Q: What surface of the target does the binder cover? Here are the sequences.

Target, a response regulator receiver domain-containing protein from Paraburkholderia: MIAVIDDDASVREAVKSLITSQGLPVRSYSSAEQFLASSDFHLVTCVVTDIKLEGMSGMQLQHYLRAARCPAPVILMTAYFDESTRGEATAHGAAAYLVKPFSGAELLGEIEKALSSRESP

Starting nanobody: QVQLVESGGGLVQAGGSLRLSCAASGSISSVSRMGWYRQAPGKQRELVATIDNFGITNYADSVKGRFTISRDNAKNTVYLQMNSLKPEDTAVYYCRHTNFTEGGSVSYWGQGTQVTVSS

Folding the sequences together gives this model.
């Protein structure tokens, strides 16, 4: 299933609805810690997370998942473009870096790419 | 239910240091976050620093490099070391503890401790 993490309820529900409309299994969380507390952690196939969160950030979650040997690709969302942050995300292997607002097609395209990459050895 | 006991506030001269403590007791989840927030008169409560059970920290930009958050798991206690204090740091500091479960989260707040930095 796909995990969606954003503390903004409107964005979280919009992204969840978009992914659901494609027939993909999705669960949403208001924080990275809530996601990690769930039993769904082991079933995740892709993580779509906001970078800026009150506690653990989306970037820190990415680092945690890689250290825990979770293979799920991570797509990062941000309301603010920052070249330094984009460079850091890419250097640490983020599957995508999306600046809000982005189109539904843009997000779905990145999810499809990420899911295809996950299945490749 | 989680109970929080804060201590360590007070009056200090600019450039000085203080260490805040917050001891948590009760039903503490295996995944939890503790942190410090502050509220100056006439302003909204703002994040200062957080630390979760994974050791992951988050700091407000205004305190990076001056404040350090740490957690003693055996005592269920979070600390905030505040160095190089400025008059702008004057506020009531609140401890927050958040338990996380599959169904969501529940936050608990301390009563607040006053920090006053004189120029």
């Amino acid at each position: 299933m796909i995990a969606v993490i954003d503390d903004d309820a409107s964005v979280r529900e919009a992204v969840k609805s978009l992914i659901t409309s494609q027939g993909l299994p999705v669960r949403s969380y208001s924080s990275a810690e809530q996601f990690l507390a769930s039993s769904d952690f082991h079933l995740v196939t892709c993580v779509v997370t906001d970078i800026k969160l009150e506690g653990m950030s989306g970037m820190q979650l990415q680092h945690y998942l890689r250290a825990a040997r979770c293979p799920a690709p991570v797509i990062l969302m941000t309301a603010y473009f920052d070249e330094s942050t984009r460079g850091e995300a890419t250097a640490h292997g983020a599957a995508a870096y999306l600046v809000k607002p982005f189109s539904g097609a843009e997000l779905l395209g990145e999810i499809e790419k990420a899911l295809s990459s996950r299945e490749s050895p | 239910q989680v109970q929080l006991v804060e201590s360590g506030g007070g009056l200090v001269q600019a450039g000085g240091s203080l260490r805040l403590s917050c001891a948590a007791s009760g039903s503490i989840s295996s995944v939890s976050r503790m942190g410090w927030y502050r509220q100056a008169p006439g302003k909204q409560r703002e994040l200062v620093a957080t630390i979760d059970n994974f050791g992951i920290t988050n700091y407000a930009d205004s305190v990076k490099g001056r404040f350090t958050i740490s957690r003693d798991n055996a005592k269920n206690t979070v600390y905030l070391q505040m160095n190089s204090l400025k008059p702008e740091d004057t506020a009531v500091y609140y401890c927050r503890h958040t338990n996380f479960t599959e169904g969501g989260s529940v936050s608990y707040w301390g009563q607040g401790t006053q920090v006053t930095v004189s120029s």

A: It covers a helical stretch of the target around Glu33, Gln34 and Ala37, the loop carrying Glu54, Gly55 and Met56, and a helix bearing Gln60 and Tyr64. Numbering is sequential along each chain, not an antibody scheme. All structures and binding effects here come from prediction, not laboratory measurement. Each design mutates the parent, meaning the best nanobody so far.

Q: What does glycine 103 to threonine do in CDR3?

A: The glycine only grazes the target's Gln34. The design ranks about the same, and the parent stays. Threonine makes equally little contact, so it probably adds nothing to the interface.

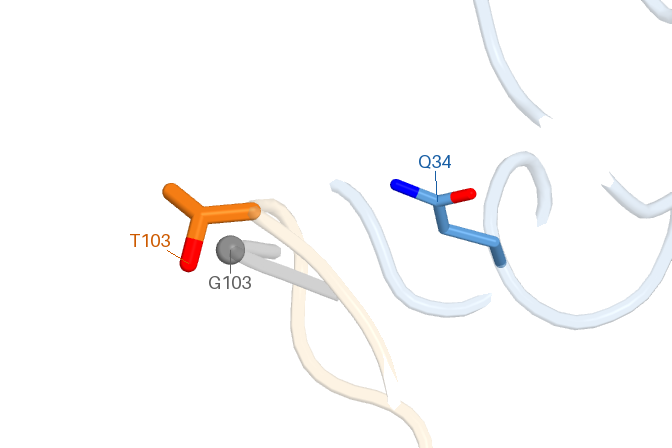
Glycine 103 to threonine near Gln34, with old side chains gray, new ones orange and target residues blue. Each close-up shows one of several predicted models, with close polar atoms joined by dashes; the text counts only contacts that most of the models share.

Q: And aspartate 52 to tyrosine with asparagine 58 to aspartate, in CDR2?

A: Asp52 sits against the target's like-charged Glu33, while Asn58 hydrogen-bonds to the target backbone from Leu53 to Gly55. Predicted binding is essentially unchanged, so neither is kept. Tyr52 hydrogen-bonds to Glu33 and the Met56 backbone, but Asp58 gives up the asparagine's bonds. Gains and losses may cancel.

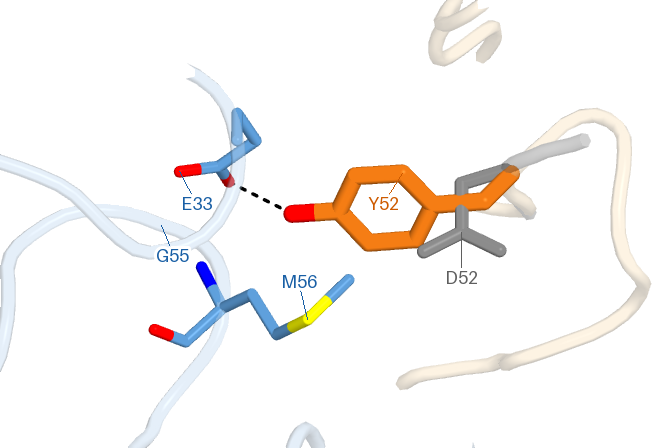
Aspartate 52 to tyrosine, with target Glu33, Gly55 and Met56.

Q: What about aspartate 52 to phenylalanine, asparagine 58 to aspartate, and glycines 103 and 104 to serine?

A: The first pair contact the target's Glu33 and loop backbone; both glycines brush its Gln34. This design ranks far worse, with no reliable binding arrangement. Phenylalanine cannot hydrogen-bond to Glu33, but no single mutation can be blamed.

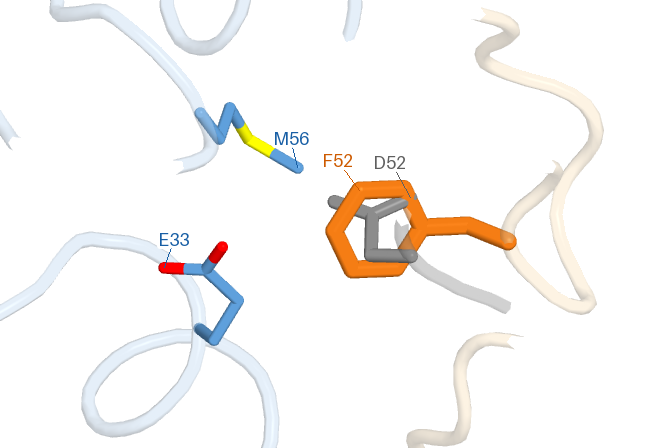
Aspartate 52 to phenylalanine, with target Glu33 and Met56.

Q: How does arginine 33 to tryptophan fare in CDR1?

A: The binder's Arg33 forms a salt bridge with the target's Glu33 and lies against Gly55. The mutation is predicted to destabilize the complex severely. The nanobody cannot be placed with confidence, probably because this acidic patch needs arginine's charge and reach.

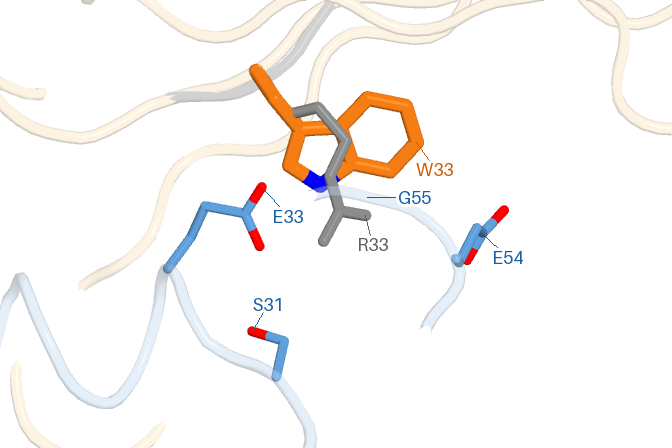
Arginine 33 to tryptophan, overlaid on the parent's pose near target Glu33, Glu54 and Gly55.

Q: Suppose arginine 33 and asparagine 58 go to leucine, arginine 96 to histidine, and glycine 104 to glutamate?

A: The arginines pair with the target's Glu33 and Glu54, Asn58 holds its loop backbone, and Gly104 skims its Gln34. The design is expected to be a much weaker binder. No dependable pose emerges, plausibly because the salt bridges disappear while an acid is added.

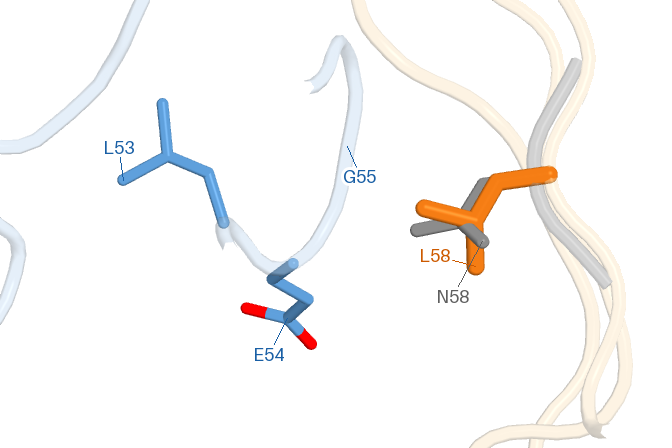
Asparagine 58 to leucine, overlaid on the parent's pose near target Leu53, Glu54 and Gly55.

Q: What of valine 31 to alanine, asparagine 58 to glutamine, phenylalanine 100 to tyrosine and glycine 104 to histidine?

A: Val31 rests on the target's Glu33 and Ala37, Phe100 on Glu33 and Gln34. Asn58 binds the loop backbone and Gly104 brushes Gln34. The set is predicted to be harmless, but brings no gain and is dropped. The nanobody sits differently, with Tyr100 against the target's Glu33, Gly55 and Met56, and Gln58 bonded to its Leu53 backbone. That shift obscures the individual effects.

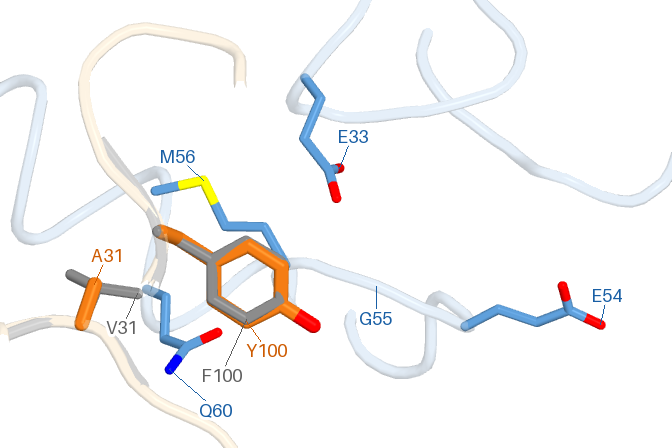
Phenylalanine 100 to tyrosine and valine 31 to alanine, with target Glu33, Gly55, Met56 and Gln60.

Q: And aspartate 52 to glutamate with glutamate 102 to threonine?

A: Asp52 adjoins the target's Glu33; Glu102 touches its Ser38 and hydrogen-bonds to Ser39. Predicted binding is far weaker, and the pose is uncertain. A longer acid may worsen the repulsion, while threonine may fall short of the serines.

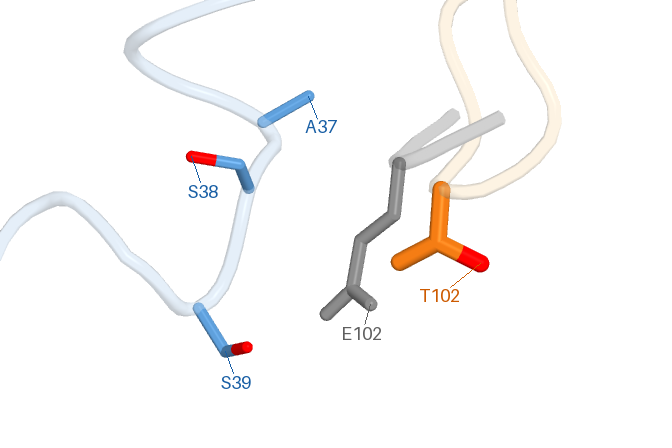
Glutamate 102 to threonine, overlaid on the parent's pose near target Ala37, Ser38 and Ser39.

Q: What happens with aspartate 52 to glycine and phenylalanine 100 to tryptophan?

A: Both original residues lie against the target's Glu33, and Phe100 also meets Gln34. The pair is predicted to be very harmful, leaving no trustworthy pose. Glycine might leave a gap, or tryptophan might crowd the helix.

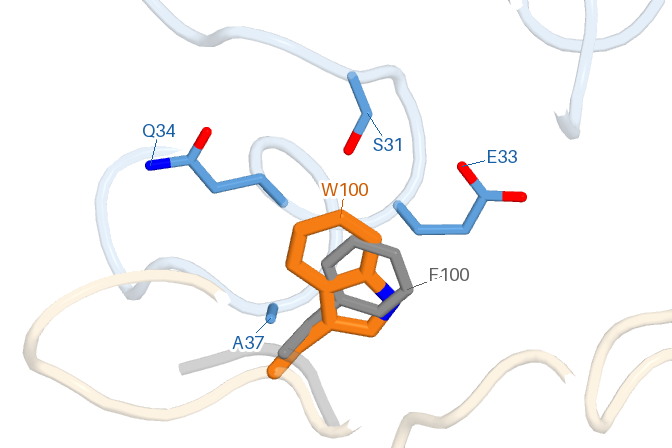
Phenylalanine 100 to tryptophan, overlaid on the parent's pose near target Glu33, Gln34 and Ala37.

Q: What about serine 29 to phenylalanine in CDR1?

A: The serine has no lasting contact with the target. This design ranks better and becomes the parent. Phe29 makes no lasting contact either, and the binder's Asn58 loses its bond to the target's Glu54 backbone, so contacts do not explain the gain.

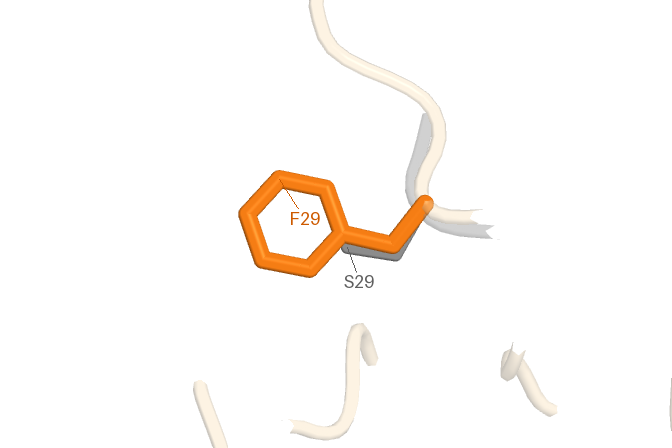
Serine 29 to phenylalanine, with no target residue close enough to draw.

Q: How about aspartate 52 to tyrosine with asparagine 58 to arginine?

A: Asp52 still faces the target's Glu33, and Asn58 bonds to the backbone of Leu53 and Gly55. Predicted binding is weaker, so the parent stands. Tyr52 again bonds to Glu33, but Arg58 hardly reaches Gly55, and the binder's Tyr37 loses its bond to target Glu54. Arginine may fit this loop poorly, though it does not change alone.

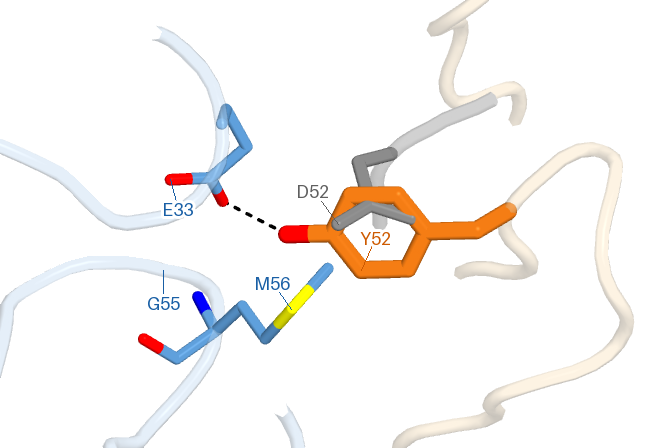
Aspartate 52 to tyrosine, with target Glu33, Gly55 and Met56.

Q: And glycine 104 to serine by itself?

A: The glycine makes only glancing contact with the target's Gln34. The design ranks far worse and has no convincing pose. So slight a contact cannot explain this; the shape of CDR3 may be involved.

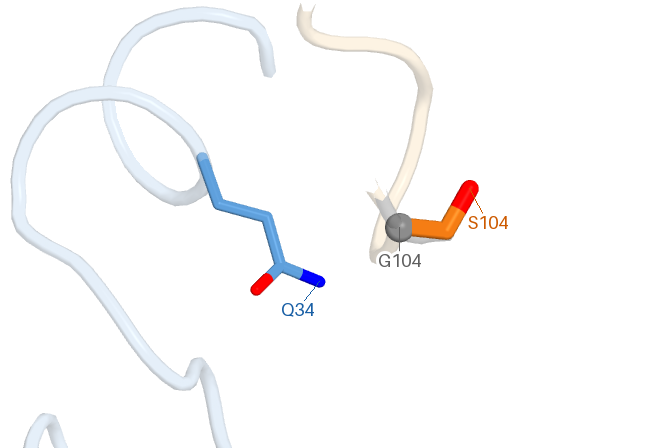
Glycine 104 to serine, overlaid on the parent's pose near target Gln34.

Q: What about arginine 33 to lysine, aspartate 52 to tryptophan, threonine 101 to isoleucine and glycine 104 to tyrosine?

A: Arg33 binds the target's Glu33 and the Glu54 backbone, Asp52 adjoins Glu33, Thr101 grazes Gln34 and Ala37, and Gly104 grazes Gln34. A much weaker binder is expected, with no settled pose. Lysine keeps the charge but may miss arginine's hydrogen bonds, and the added bulk could also be responsible.

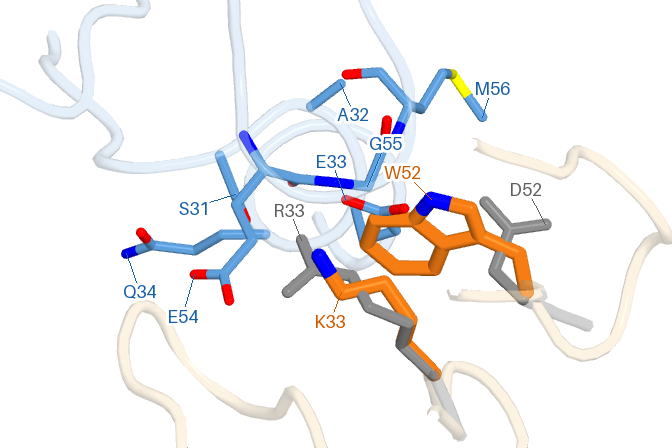
Arginine 33 to lysine and aspartate 52 to tryptophan, overlaid on the parent's pose near target Glu33, Glu54 and Met56.

Q: What comes of serine 30 to arginine with aspartate 52 to histidine?

A: Ser30 has no stable target contact, and Asp52 remains beside the target's Glu33. Together they are predicted to stabilize the complex, and both carry forward. Arg30 hydrogen-bonds to the backbone of the target's Leu36 and Ala37. His52 bonds to Glu33 and rests against Met56, replacing a likely repulsion. Either or both could supply the gain.

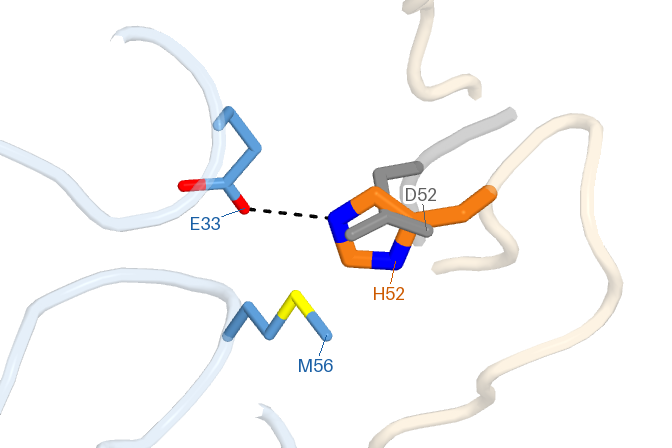
Aspartate 52 to histidine, with target Glu33 and Met56.

Q: And histidine 52 and phenylalanine 54 both to tryptophan?

A: His52 holds the target's Glu33, while the binder's Phe54 nestles among target Leu36, Met56 and Tyr64. Predicted binding is far weaker. No credible pose remains, suggesting that these neighboring sites cannot take both larger rings.

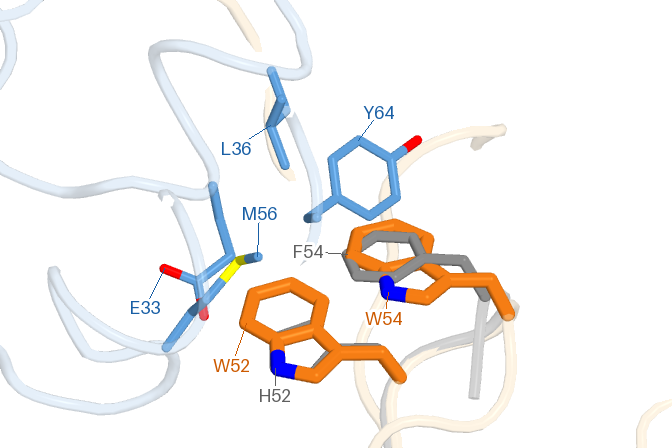
Histidine 52 and phenylalanine 54 to tryptophan, overlaid on the parent's pose near target Glu33, Leu36, Met56 and Tyr64.

Q: What of arginine 30 to tyrosine, isoleucine 56 to valine, glutamate 102 to serine and glycine 103 to leucine?

A: Arg30 binds the target's helix backbone, and Ile56 touches its Met56, Gln60 and Tyr64. Glu102 now forms a salt bridge with target Arg27, and Gly103 skims Gln34. The design ranks far worse. Tyr30 loses contact, Val56 misses Tyr64, and Ser102 trades the salt bridge for a backbone bond to Gln34, while Leu103 adds little. The losses probably accumulate.

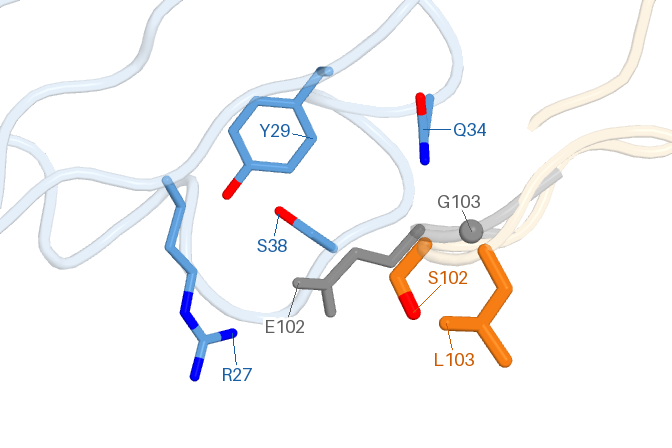
Glutamate 102 to serine and glycine 103 to leucine, with target Arg27, Tyr29, Gln34 and Ser38.

Q: How does isoleucine 56 to phenylalanine fare?

A: The isoleucine lies against the target's Met56, Gln60 and Tyr64. This mutation is predicted to be very harmful. The ring keeps those contacts and adds His63, but the binder's Arg30 and Asn58 lose bonds to target Ala37 and Gln60, although Asn58 gains one to Gly55. The bulk may push the nanobody out of position.

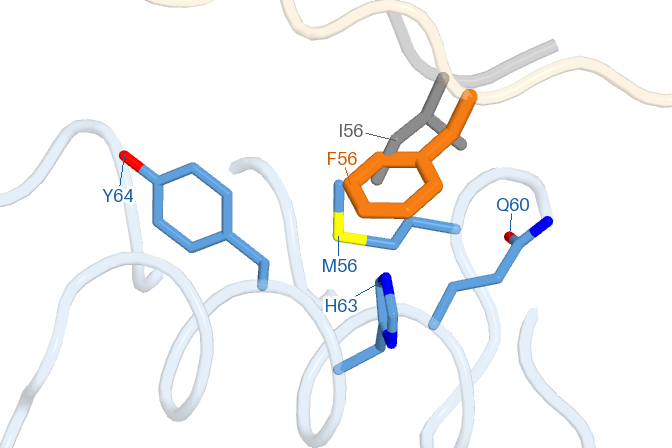
Isoleucine 56 to phenylalanine, with target Met56, Gln60, His63 and Tyr64.

Q: And threonine 57 to isoleucine, glycine 103 to threonine, glycine 104 to serine and valine 106 to threonine?

A: Thr57 grazes the target's Gln60, the glycines graze its Gln34, and Val106 makes no persistent contact. The combination is predicted to be helpful and is kept. Ile57 and Ser104 hydrogen-bond through their backbones to Gln60 and Gln34 respectively, while the new threonines add no contact. Since Ser104 alone ranks far worse in an earlier parent, its effect apparently depends on the surrounding residues.

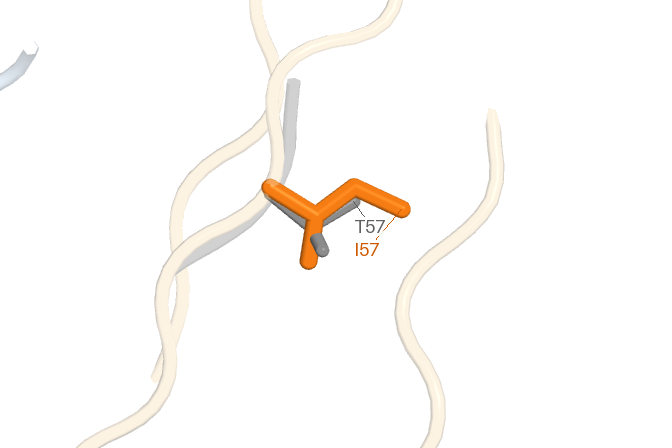
Threonine 57 to isoleucine, with no target residue close enough to draw.

Q: Which design is best overall?

A: That one. It carries Phe29, Arg30, His52, Ile57, Thr103, Ser104 and Thr106, ranks far better than the start, and has a confidently predicted interface.

Its sequence: QVQLVESGGGLVQAGGSLRLSCAASGSIFRVSRMGWYRQAPGKQRELVATIHNFGIINYADSVKGRFTISRDNAKNTVYLQMNSLKPEDTAVYYCRHTNFTETSSTSYWGQGTQVTVSS

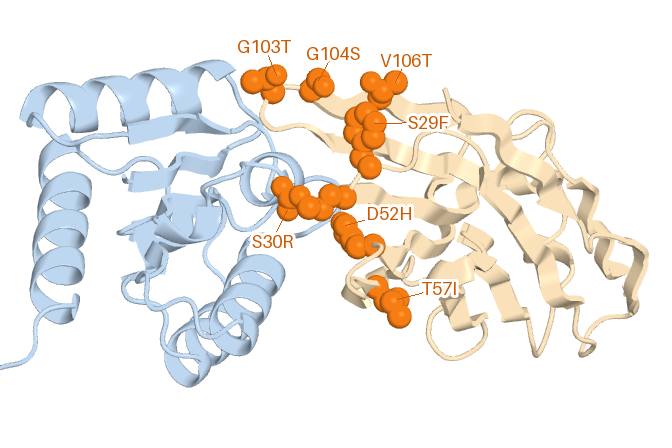
The final complex, with the target pale blue, the binder pale orange and changed side chains as orange spheres.

Q: What does this target want from a binder?

A: The predictions favor arginines at binder positions 33 and 96, paired with the target's Glu33 and Glu54, and histidine at 52 as a further partner for Glu33. Binder Val31, Phe54 and Ile56 provide nonpolar cover around target Leu36 and Met56, and Phe100 lies against Glu33. At the edges, the favored binder has Arg30 reaching the helix backbone, Asn58 bonding to Gly55 and Gln60, and Glu102 pairing with Arg27. Its Phe29 helps without steady contact.

The predictions argue against replacing the binder's Arg33, enlarging Ile56 to phenylalanine, or putting tryptophan at both 52 and 54. Mutations at binder position 104 are best judged together with the rest of the loop.